# Antibody design against a Cro/CI family regulator from Anaerofustis

This site on a Cro/CI family transcriptional regulator from Anaerofustis posed a problem of mixed chemistry. Its helices displayed hydrophobic side chains among acidic and basic ones, and a connecting loop exposed polar backbone. An antibody Fv had to cover the nonpolar surface while compensating the polar groups that it removed from water.

Target sequence: MKIIRKGGVKMQLRDSLNRRIVELCDERGLSINKLANMSAIPPTTVYSMFDGKCGNPSFKTIKMICDSLDMDIKDFFDSELFINLEKGFK

Starting Fv: VH: EVQLVQSGAEVKKPGESLKISCKGSGYDFTKYKIGWVRQMPGKGLEWMGYIFPFINFARYSEKFKVQVTISADKSISTAYLQWSSLKASDTAMYYCARIGDSPEGRRSFSVWGQGTLVTVSS VL: DIVMTQTPLSLSVTPGQPASISCRSSQSLVNRFGDNMLHWYLQKPGQSPQLLIYEASNRASGVPDRFSGSGSGTDFTLKISRVEAEDVGVYYCMQTRQGPFTFGQGTKVEIK

In silico complex, binder last:
């Protein structure tokens, strides 16, 4: 199931990271709580990443998720979600 | 207490636009995906897609991705299903359902709206 | 897409007798953690569907003990130990192992 963006609004990195996590759960038949538990991350930590009040998740957190999913970091980012993101410089 | 209340029945003509709604109450609306399911007259259930309001992320089944738009407004706890140009073949009952993410009902549709009948006729 | 096939498509049952509905998937519904991503719903006449069984064998809250689910992989069964008048409707299995999520065709259960 591919993402279809409506309109031309550029995504922030955090939004794309959050969507990628949800996308990977969908593809693997996992709930958010299940992913958090298997990654040794409290579910509240994953939900705080989603709520937009905190900064970007650490690269370590992304690595822990990748390890639990038995995937390479490059494959985490192999998604159209990461094309044409809003520049970090504004 | 957990409820999904959908907008009322619609009678439309081909080519008209339509946006139907699904309002959630009794829970934290943002933290659960809301799926949409179509049931054509006399037919079974078809998955259309979902919106995850927490991160404003909609996903579609291939069959429906160019036919409808799924969205949500977190400020009023409401999900939407909309068409830009209705066809007679869009005549159906449309349900919203909350996708579970707890021990009970994980990835199942645990709470359903009452349905919105959409009739599209010349 | 994962194809879900229900049998029978229609079932007429004497009240108080057992009923059994089969659901077969074109691919295994077991995720890498051993969970069977298969759910059962009942749609009573004129009503929305309601969840009966999630993850093959777990009864949803408020669902009577006469409903049970079993099976794993590609073959699943819903059993009603003693059918009551209120159990009339169409029963659907649904998989959430991978997108797009898909339903079986439905099994209409009638009394008599």
């Amino acid at each position: 199931m591919k993402i279809i963006r409506k309109g031309g609004v550029k995504m922030q990195l955090r939004d794309s990271l959050n969507r990628r996590i949800v996308e990977l759960c969908d593809e693997r038949g996992l709930s958010i709580n299940k992913l958090a538990n298997m990654s040794a991350i409290p579910p509240t930590t994953v939900y705080s990443m989603f709520d937009g009040k905190c900064g970007n998740p650490s690269f370590k957190t992304i690595k822990m998720i990748c390890d639990s999913l038995d995937m390479d970091i490059k494959d985490f980012f192999d998604s159209e979600l990461f094309i044409n993101l809003e520049k970090g410089f504004k | 207490e957990v409820q999904l209340v959908q907008s009322g029945a619609e009678v439309k003509k081909p080519g008209e636009s339509l946006k139907i709604s699904c309002k959630g109450s009794g829970y934290d609306f943002t933290k659960y995906k809301i799926g949409w399911v179509r049931q054509m007259p006399g037919k079974g259930l078809e998955w259309m897609g979902y919106i995850f309001p927490f991160i404003n992320f909609a996903r579609y089944s291939e069959k429906f991705k160019v036919q409808v738009t799924i969205s949500a407004d977190k400020s009023i706890s409401t999900a939407y299903l909309q068409w830009s140009s209705l066809k007679a073949s869009d005549t159906a009952m449309y349900y919203c359902a909350r996708i579970g993410d707890s021990p009970e009902g994980r990835r199942s549709f645990s709470v359903w709206g009452q349905g919105t009948l959409v009739t599209v006729s010349s | 897409d994962i194809v879900m096939t229900q049998t029978p498509l229609s079932l007429s049952v004497t009240p108080g007798q057992p009923a059994s509905i089969s659901c077969r998937s074109s691919q295994s519904l077991v995720n890498r953690f051993g969970d069977n991503m298969l759910h059962w719903y009942l749609q009573k006449p004129g009503q929305s569907p309601q969840l009966l069984i999630y993850e093959a064998s777990n009864r949803a809250s408020g669902v009577p003990d006469r409903f049970s689910g079993s099976g794993s992989g590609t073959d699943f069964t819903l059993k009603i130990s003693r059918v009551e008048a209120e159990d009339v409707g169409v029963y659907y299995c649904m998989q959430t192992r991978q997108g797009p999520f898909t339903f079986g065709q439905g099994t209409k259960v009638e009394i008599k």

All structures here were predicted, and every statement about binding rests on a computed assessment of their interfaces, not on measurement. Antibody residues carry H: or L: for the heavy or light chain, target residues have no prefix, and numbering is sequential along each chain. Each design was compared with the parent sequence, meaning the best one up to that point.

## CDR-H2 and the helix bearing Val22 and Asp26

H:F57L was predicted to destabilize the complex severely. In the parent sequence, H:Phe57 of CDR-H2 lay against Ile3, Arg19 and Val22, whereas the leucine design could not be placed reliably on the target. Hydrophobicity alone was apparently insufficient here.

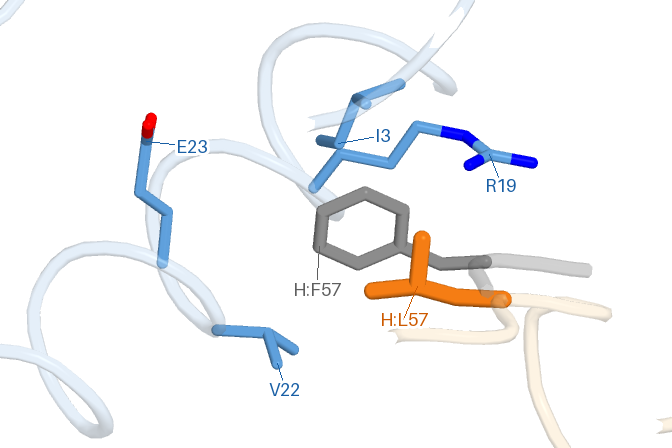
H:F57L beside Ile3, Arg19, Val22 and Glu23, with the old side chain in gray, the new one in orange and target residues in blue. Each close-up shows one of several predicted models, with close polar atoms joined by dashes; the text follows the consensus of the predictions, so the two can differ.

For H:R59N, the predicted effect was strongly negative. The arginine had formed a salt bridge with Asp26, hydrogen-bonded to the Met1 backbone and rested against Glu23. Asparagine gave no dependable binding mode, probably because it lacked both the charge and the reach.

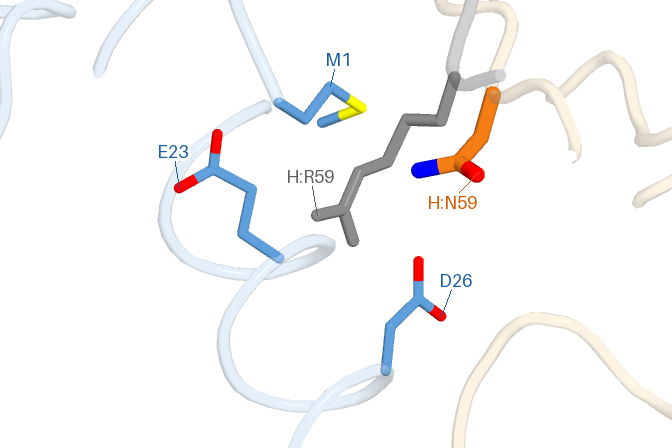
H:R59N with target residues Met1, Glu23 and Asp26.

The H:F57V design was expected to be a much weaker binder. Its placement was uncertain, but a short, branched valine seemed unlikely to span the surface that the ring had covered from Ile3 to Val22.

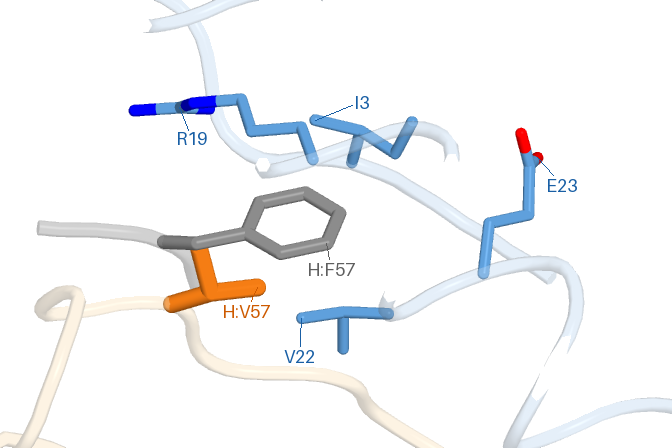
H:F57V near Ile3, Arg19, Val22 and Glu23.

Combining H:Y50K, H:F57N and L:N31S had a large negative predicted effect. The design replaced the H:Phe57 ring, the tyrosine hydrogen-bonded to Asp26 and the CDR-L1 asparagine bonded to the Gly29 backbone. No trustworthy complex emerged, and the loss could not be assigned to one mutation.

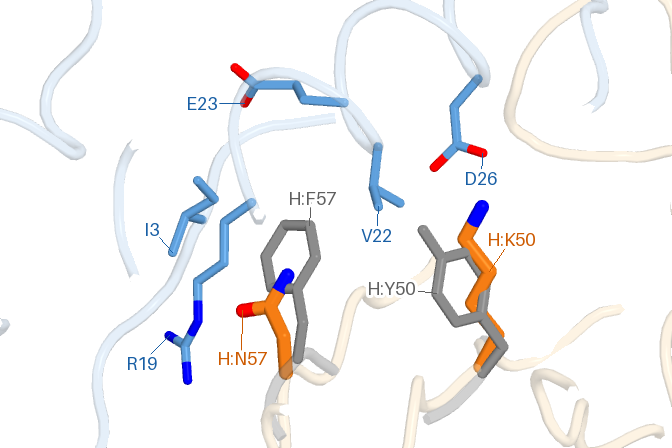
H:F57N and H:Y50K overlaid on the parent pose, near Arg19, Val22 and Asp26.

With H:F57H, L:F33V and L:G99D, the antibody was expected to be a weaker binder. Besides changing the ring over Val22, this shortened L:Phe33, which had covered Leu30, Lys34 and Met38, and put a charge where a CDR-L3 glycine had grazed Met1. Reduced nonpolar contact was a plausible cause, although the model was too uncertain to show it.

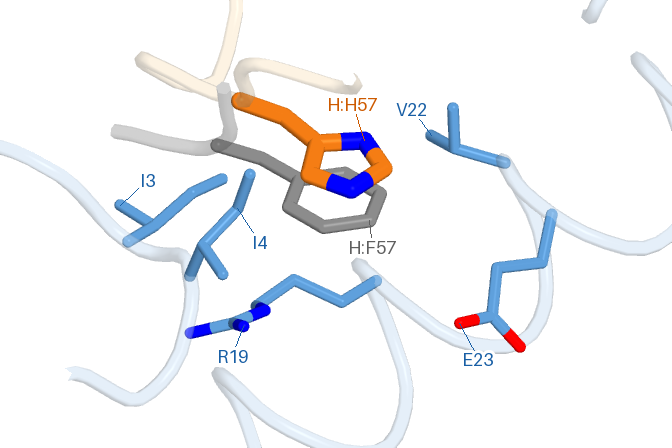
H:F57H among Ile3, Ile4, Arg19, Val22 and Glu23.

H:F57Y left predicted binding essentially unchanged. Tyrosine stayed against Arg19 and Val22, gave up Ile3 and hydrogen-bonded to Glu23. Taken with the other substitutions, this suggested a preference for a six-membered aromatic ring. The parent sequence kept phenylalanine.

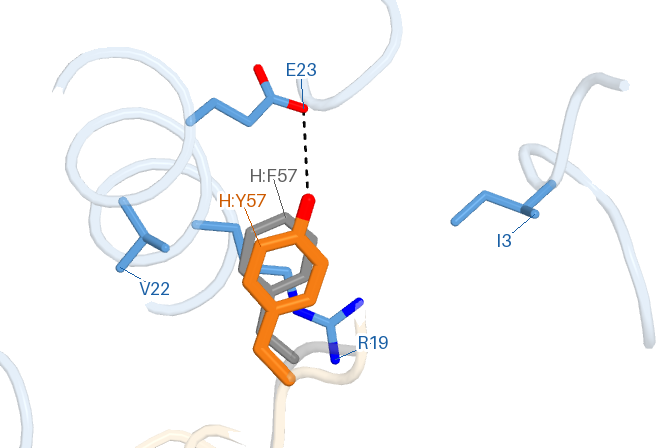
H:F57Y beside Ile3, Arg19, Val22 and Glu23.

In CDR-H1, H:K33D was predicted to destabilize the complex greatly. The lysine had made a salt bridge with Asp26, and the charge reversal left no credible docked arrangement. Repulsion between neighboring carboxylates was the likely reason.

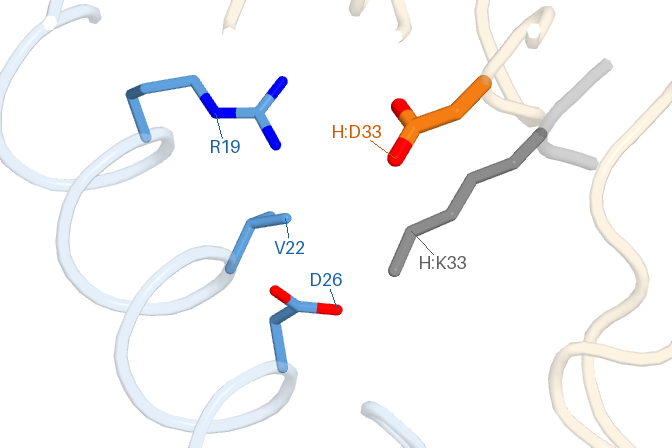
H:K33D with Arg19, Val22 and Asp26.

## The surface around Phe50

The design carrying H:I55K, H:R107Q and L:M37H was expected to be a far weaker binder. H:Ile55 had nestled among Asn18, Arg19, Val22 and Phe50, H:Arg107 of CDR-H3 had engaged Asp26 and the Leu30 backbone, and L:Met37 had only brushed Gly29. The new contacts could not be established. Burying a lysine or losing the Asp26 salt bridge could each have been costly.

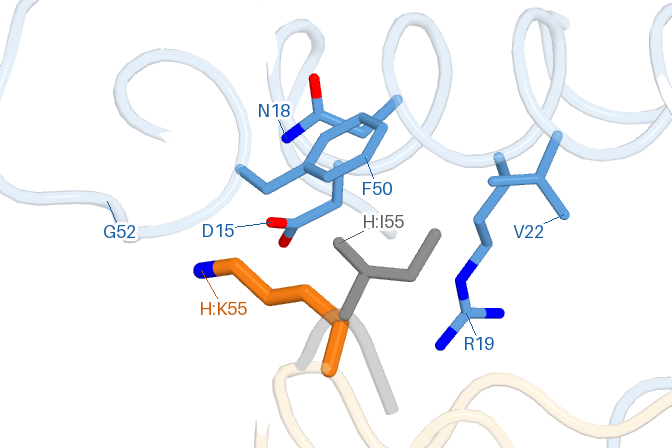
H:I55K superimposed on the parent pose, near Asn18, Arg19, Val22 and Phe50.

The predicted effect of H:F54Y, H:I55Y and H:D101F together was sharply negative. H:Phe54 had contacted Tyr47, Phe50 and Asp51 next to H:Ile55, while H:Asp101 had hydrogen-bonded to Ser31 and Tyr47. Every replacement added bulk, so crowding or lost hydrogen bonds may have contributed, but no reliable structure was available to distinguish them.

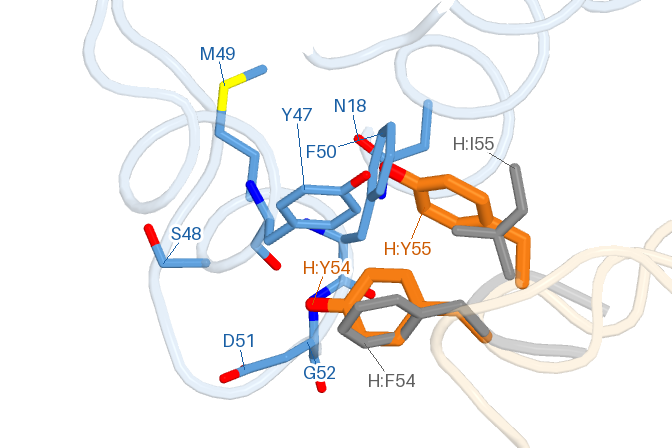
H:I55Y and H:F54Y laid onto the parent pose, near Asn18, Tyr47, Phe50 and Asp51.

H:F54I was predicted to stabilize the complex. Isoleucine retained Phe50 and Asp51 but released Tyr47, which H:Lys31 now contacted. H:Phe52 also reached Ile32, and H:Arg107 reached Ser31. The smaller side chain may have let the surrounding loops settle closer, and this design became the parent sequence.

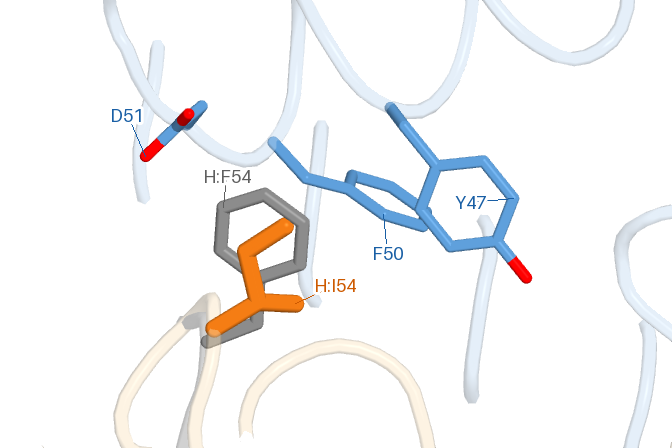
H:F54I with Tyr47, Phe50 and Asp51.

## Heavy and light chains at Asp26

The predicted effect of H:Y50H was neutral. Histidine preserved the hydrogen bond to Asp26 without the tyrosine's packing, suggesting that a smaller polar ring could serve. Elsewhere, L:Arg32 gained contact with Asp70 and H:Arg106 lost Ser31. The mutation was not retained.

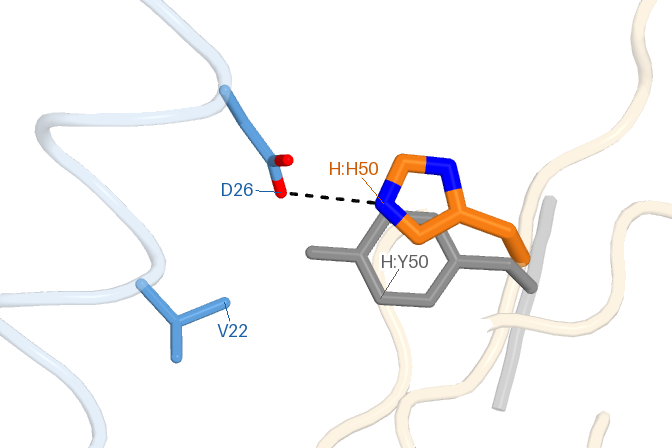
H:Y50H beside Val22 and Asp26.

With L:G99L in CDR-L3, the design was expected to be a much stronger binder. Glycine had scarcely reached Asp26, whereas leucine packed against it. The added side chain probably filled space beside this aspartate without displacing its heavy-chain partners. It was carried forward.

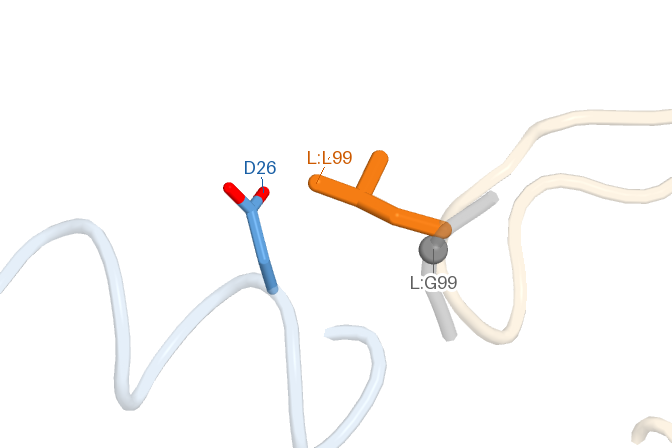
L:G99L next to Asp26.

## The Gly29 loop and the Lys34 flank

Together, H:F109L, L:F33A and L:T96S had a positive predicted effect. L:Ala33 kept the Lys34 contact but surrendered Leu30 and Met38. Position H:109 made no persistent target contact before or after, and L:96 remained marginal to Gly29. New packing joined H:Asp101 to Ser31, H:Arg106 to Lys34 and L:Asn31 to Gly29, while L:Asp35 lost its salt bridge with Lys34 and L:Met37 its packing on Gly29. These exchanges did not clearly explain the gain or single out a mutation. All three entered the parent sequence.

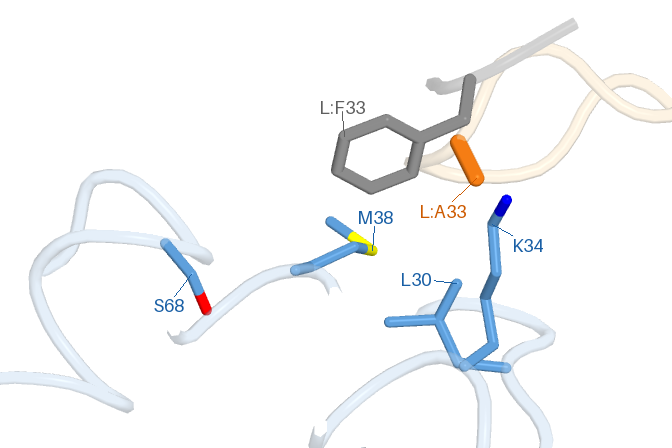
L:F33A with Leu30, Lys34, Met38 and Ser68.

L:N31M was predicted to destabilize the complex markedly. Methionine still touched Gly29 but lacked the amide that had hydrogen-bonded to its backbone. The antibody shifted, separating H:Phe52 from Ile32 and H:Asp101 from Ser31, although H:Arg106 and H:Arg107 found hydrogen bonds to the Gly29 and Asp26 backbones, respectively. The asparagine thus appeared to help position the wider interface.

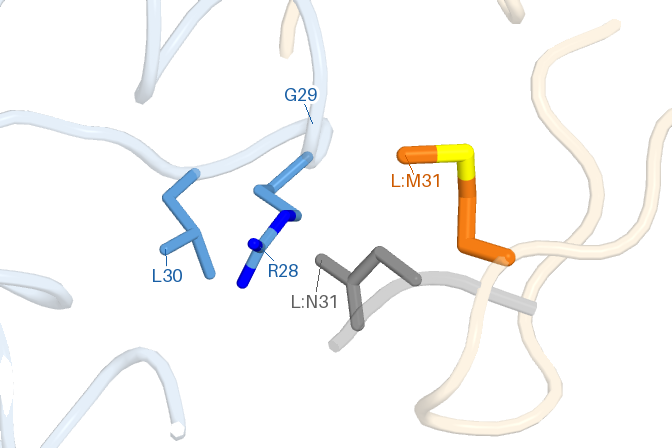
L:N31M beside Arg28, Gly29 and Leu30.

A design with H:N56D, H:R106Q and L:R97K was expected to bind about as well as the parent sequence. H:Asp56 kept the backbone hydrogen bond with Arg19 and added contact with Lys6. H:Gln106 still lay against Ser31 and Lys34 without placing a like charge by the lysine, and the L:Asp35 salt bridge returned. However, L:Lys97 lost the arginine's bond to the Glu27 backbone and only skimmed Arg28, while H:Ser102 left Asn33. Gains and losses may have cancelled, and none of the mutations was kept.

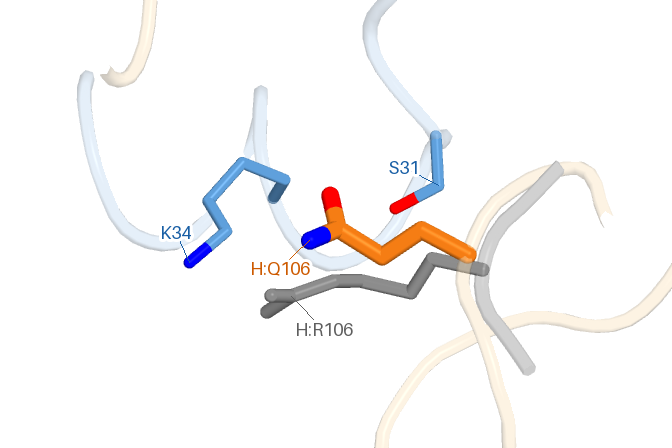
H:R106Q with Ser31 and Lys34.

For H:F52R, H:S102N and L:R32Q, the predicted effect was heavily negative. H:Phe52 had sat among Val22, Ile32 and Phe50, and H:Ser102 against Asn33. L:Arg32 had stretched along Arg28, Leu30 and Leu69, hydrogen-bonding to the Arg28 and Ser68 backbones. The new geometry was unresolved. A charge in the hydrophobic seat of H:Phe52 was a reasonable suspect, though it was never tested alone.

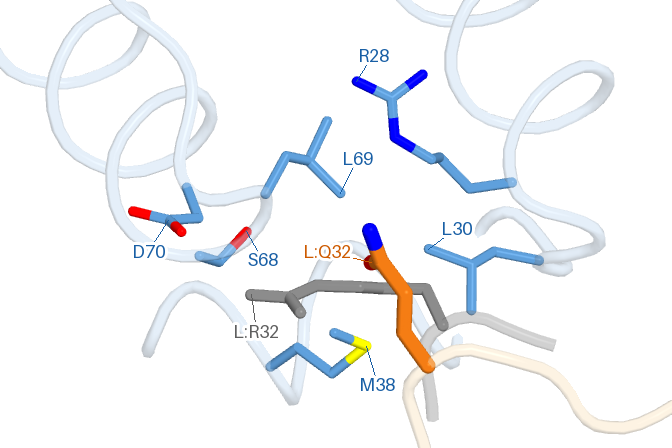
L:R32Q overlaid on the parent pose, near Arg28, Leu30, Ser68 and Leu69.

L:R32I was predicted neither to stabilize nor to destabilize the complex appreciably. Isoleucine maintained contact with Leu30 and Leu69 without the arginine's hydrogen bonds. L:Asp35 regained its salt bridge with Lys34, and H:Arg106 stopped packing there. Those hydrogen bonds seemed replaceable, but the parent sequence stayed as it was.

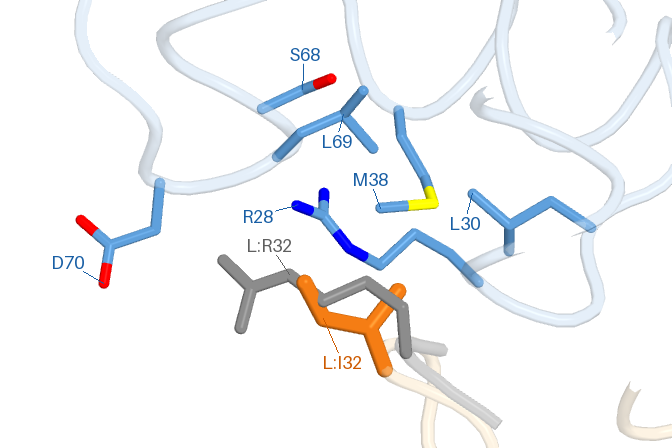
L:R32I with Arg28, Leu30, Ser68 and Leu69.

Combining H:R106G, L:R32I and L:S96T made little difference to predicted binding. Glycine gave up Ser31 and Lys34, isoleucine traded the arginine's hydrogen bonds for a seat on Leu30, Met38 and Leu69, and L:Thr96 remained at the fringe of Gly29. CDR-H3 may have compensated through new hydrogen bonds from H:Asp101 to Tyr47, the H:Ser102 backbone to Asn33, and H:Arg107 to the Gly29 backbone. The design was not adopted.

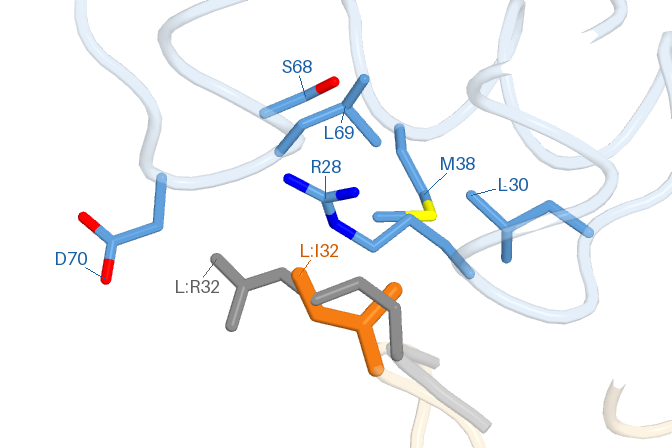
L:R32I among Arg28, Leu30, Met38 and Leu69.

## The interface as a whole

The best design carried H:F54I, H:F109L, L:F33A, L:T96S and L:G99L. Its interface was modelled with confidence, and it was expected to be a much stronger binder than the starting Fv.

Its sequence: VH: EVQLVQSGAEVKKPGESLKISCKGSGYDFTKYKIGWVRQMPGKGLEWMGYIFPIINFARYSEKFKVQVTISADKSISTAYLQWSSLKASDTAMYYCARIGDSPEGRRSLSVWGQGTLVTVSS VL: DIVMTQTPLSLSVTPGQPASISCRSSQSLVNRAGDNMLHWYLQKPGQSPQLLIYEASNRASGVPDRFSGSGSGTDFTLKISRVEAEDVGVYYCMQSRQLPFTFGQGTKVEIK

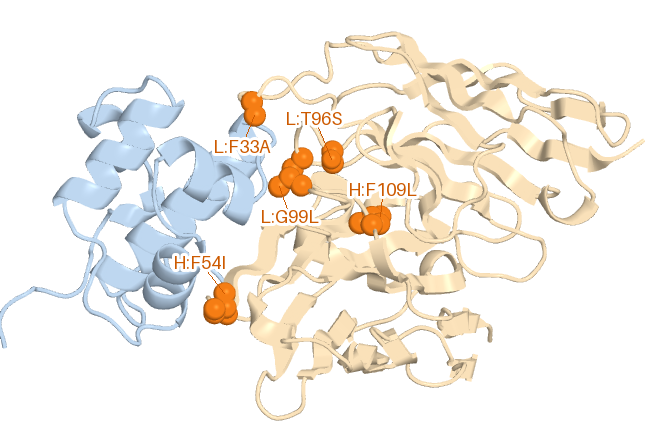
The whole final complex, with the target in pale blue, the antibody in pale orange and side chains that differ from the start as orange spheres.

The predictions favored surrounding Asp26 with positive charge from H:Lys33, H:Arg59 and H:Arg107, a hydrogen-bonding tyrosine or histidine at H:50, and leucine at L:99. Across Arg19, Val22 and Phe50, they favored a hydrophobic CDR-H2, with phenylalanine or tyrosine at H:57 and isoleucine over phenylalanine at H:54. H:Phe52, H:Ile55 and the polar H:Asp101 also appeared worth preserving, although they, like H:Arg107, were changed only in combinations. At the Gly29 backbone, the preferred partner was the amide of L:Asn31, while L:32 and H:106 offered more freedom.

The models disfavored reversing or removing the positive charges at Asp26, placing smaller aliphatic residues at H:57, and sacrificing the hydrogen bond at L:31. With less certainty, they also argued against adding charge or bulk to the hydrophobic cluster facing Phe50.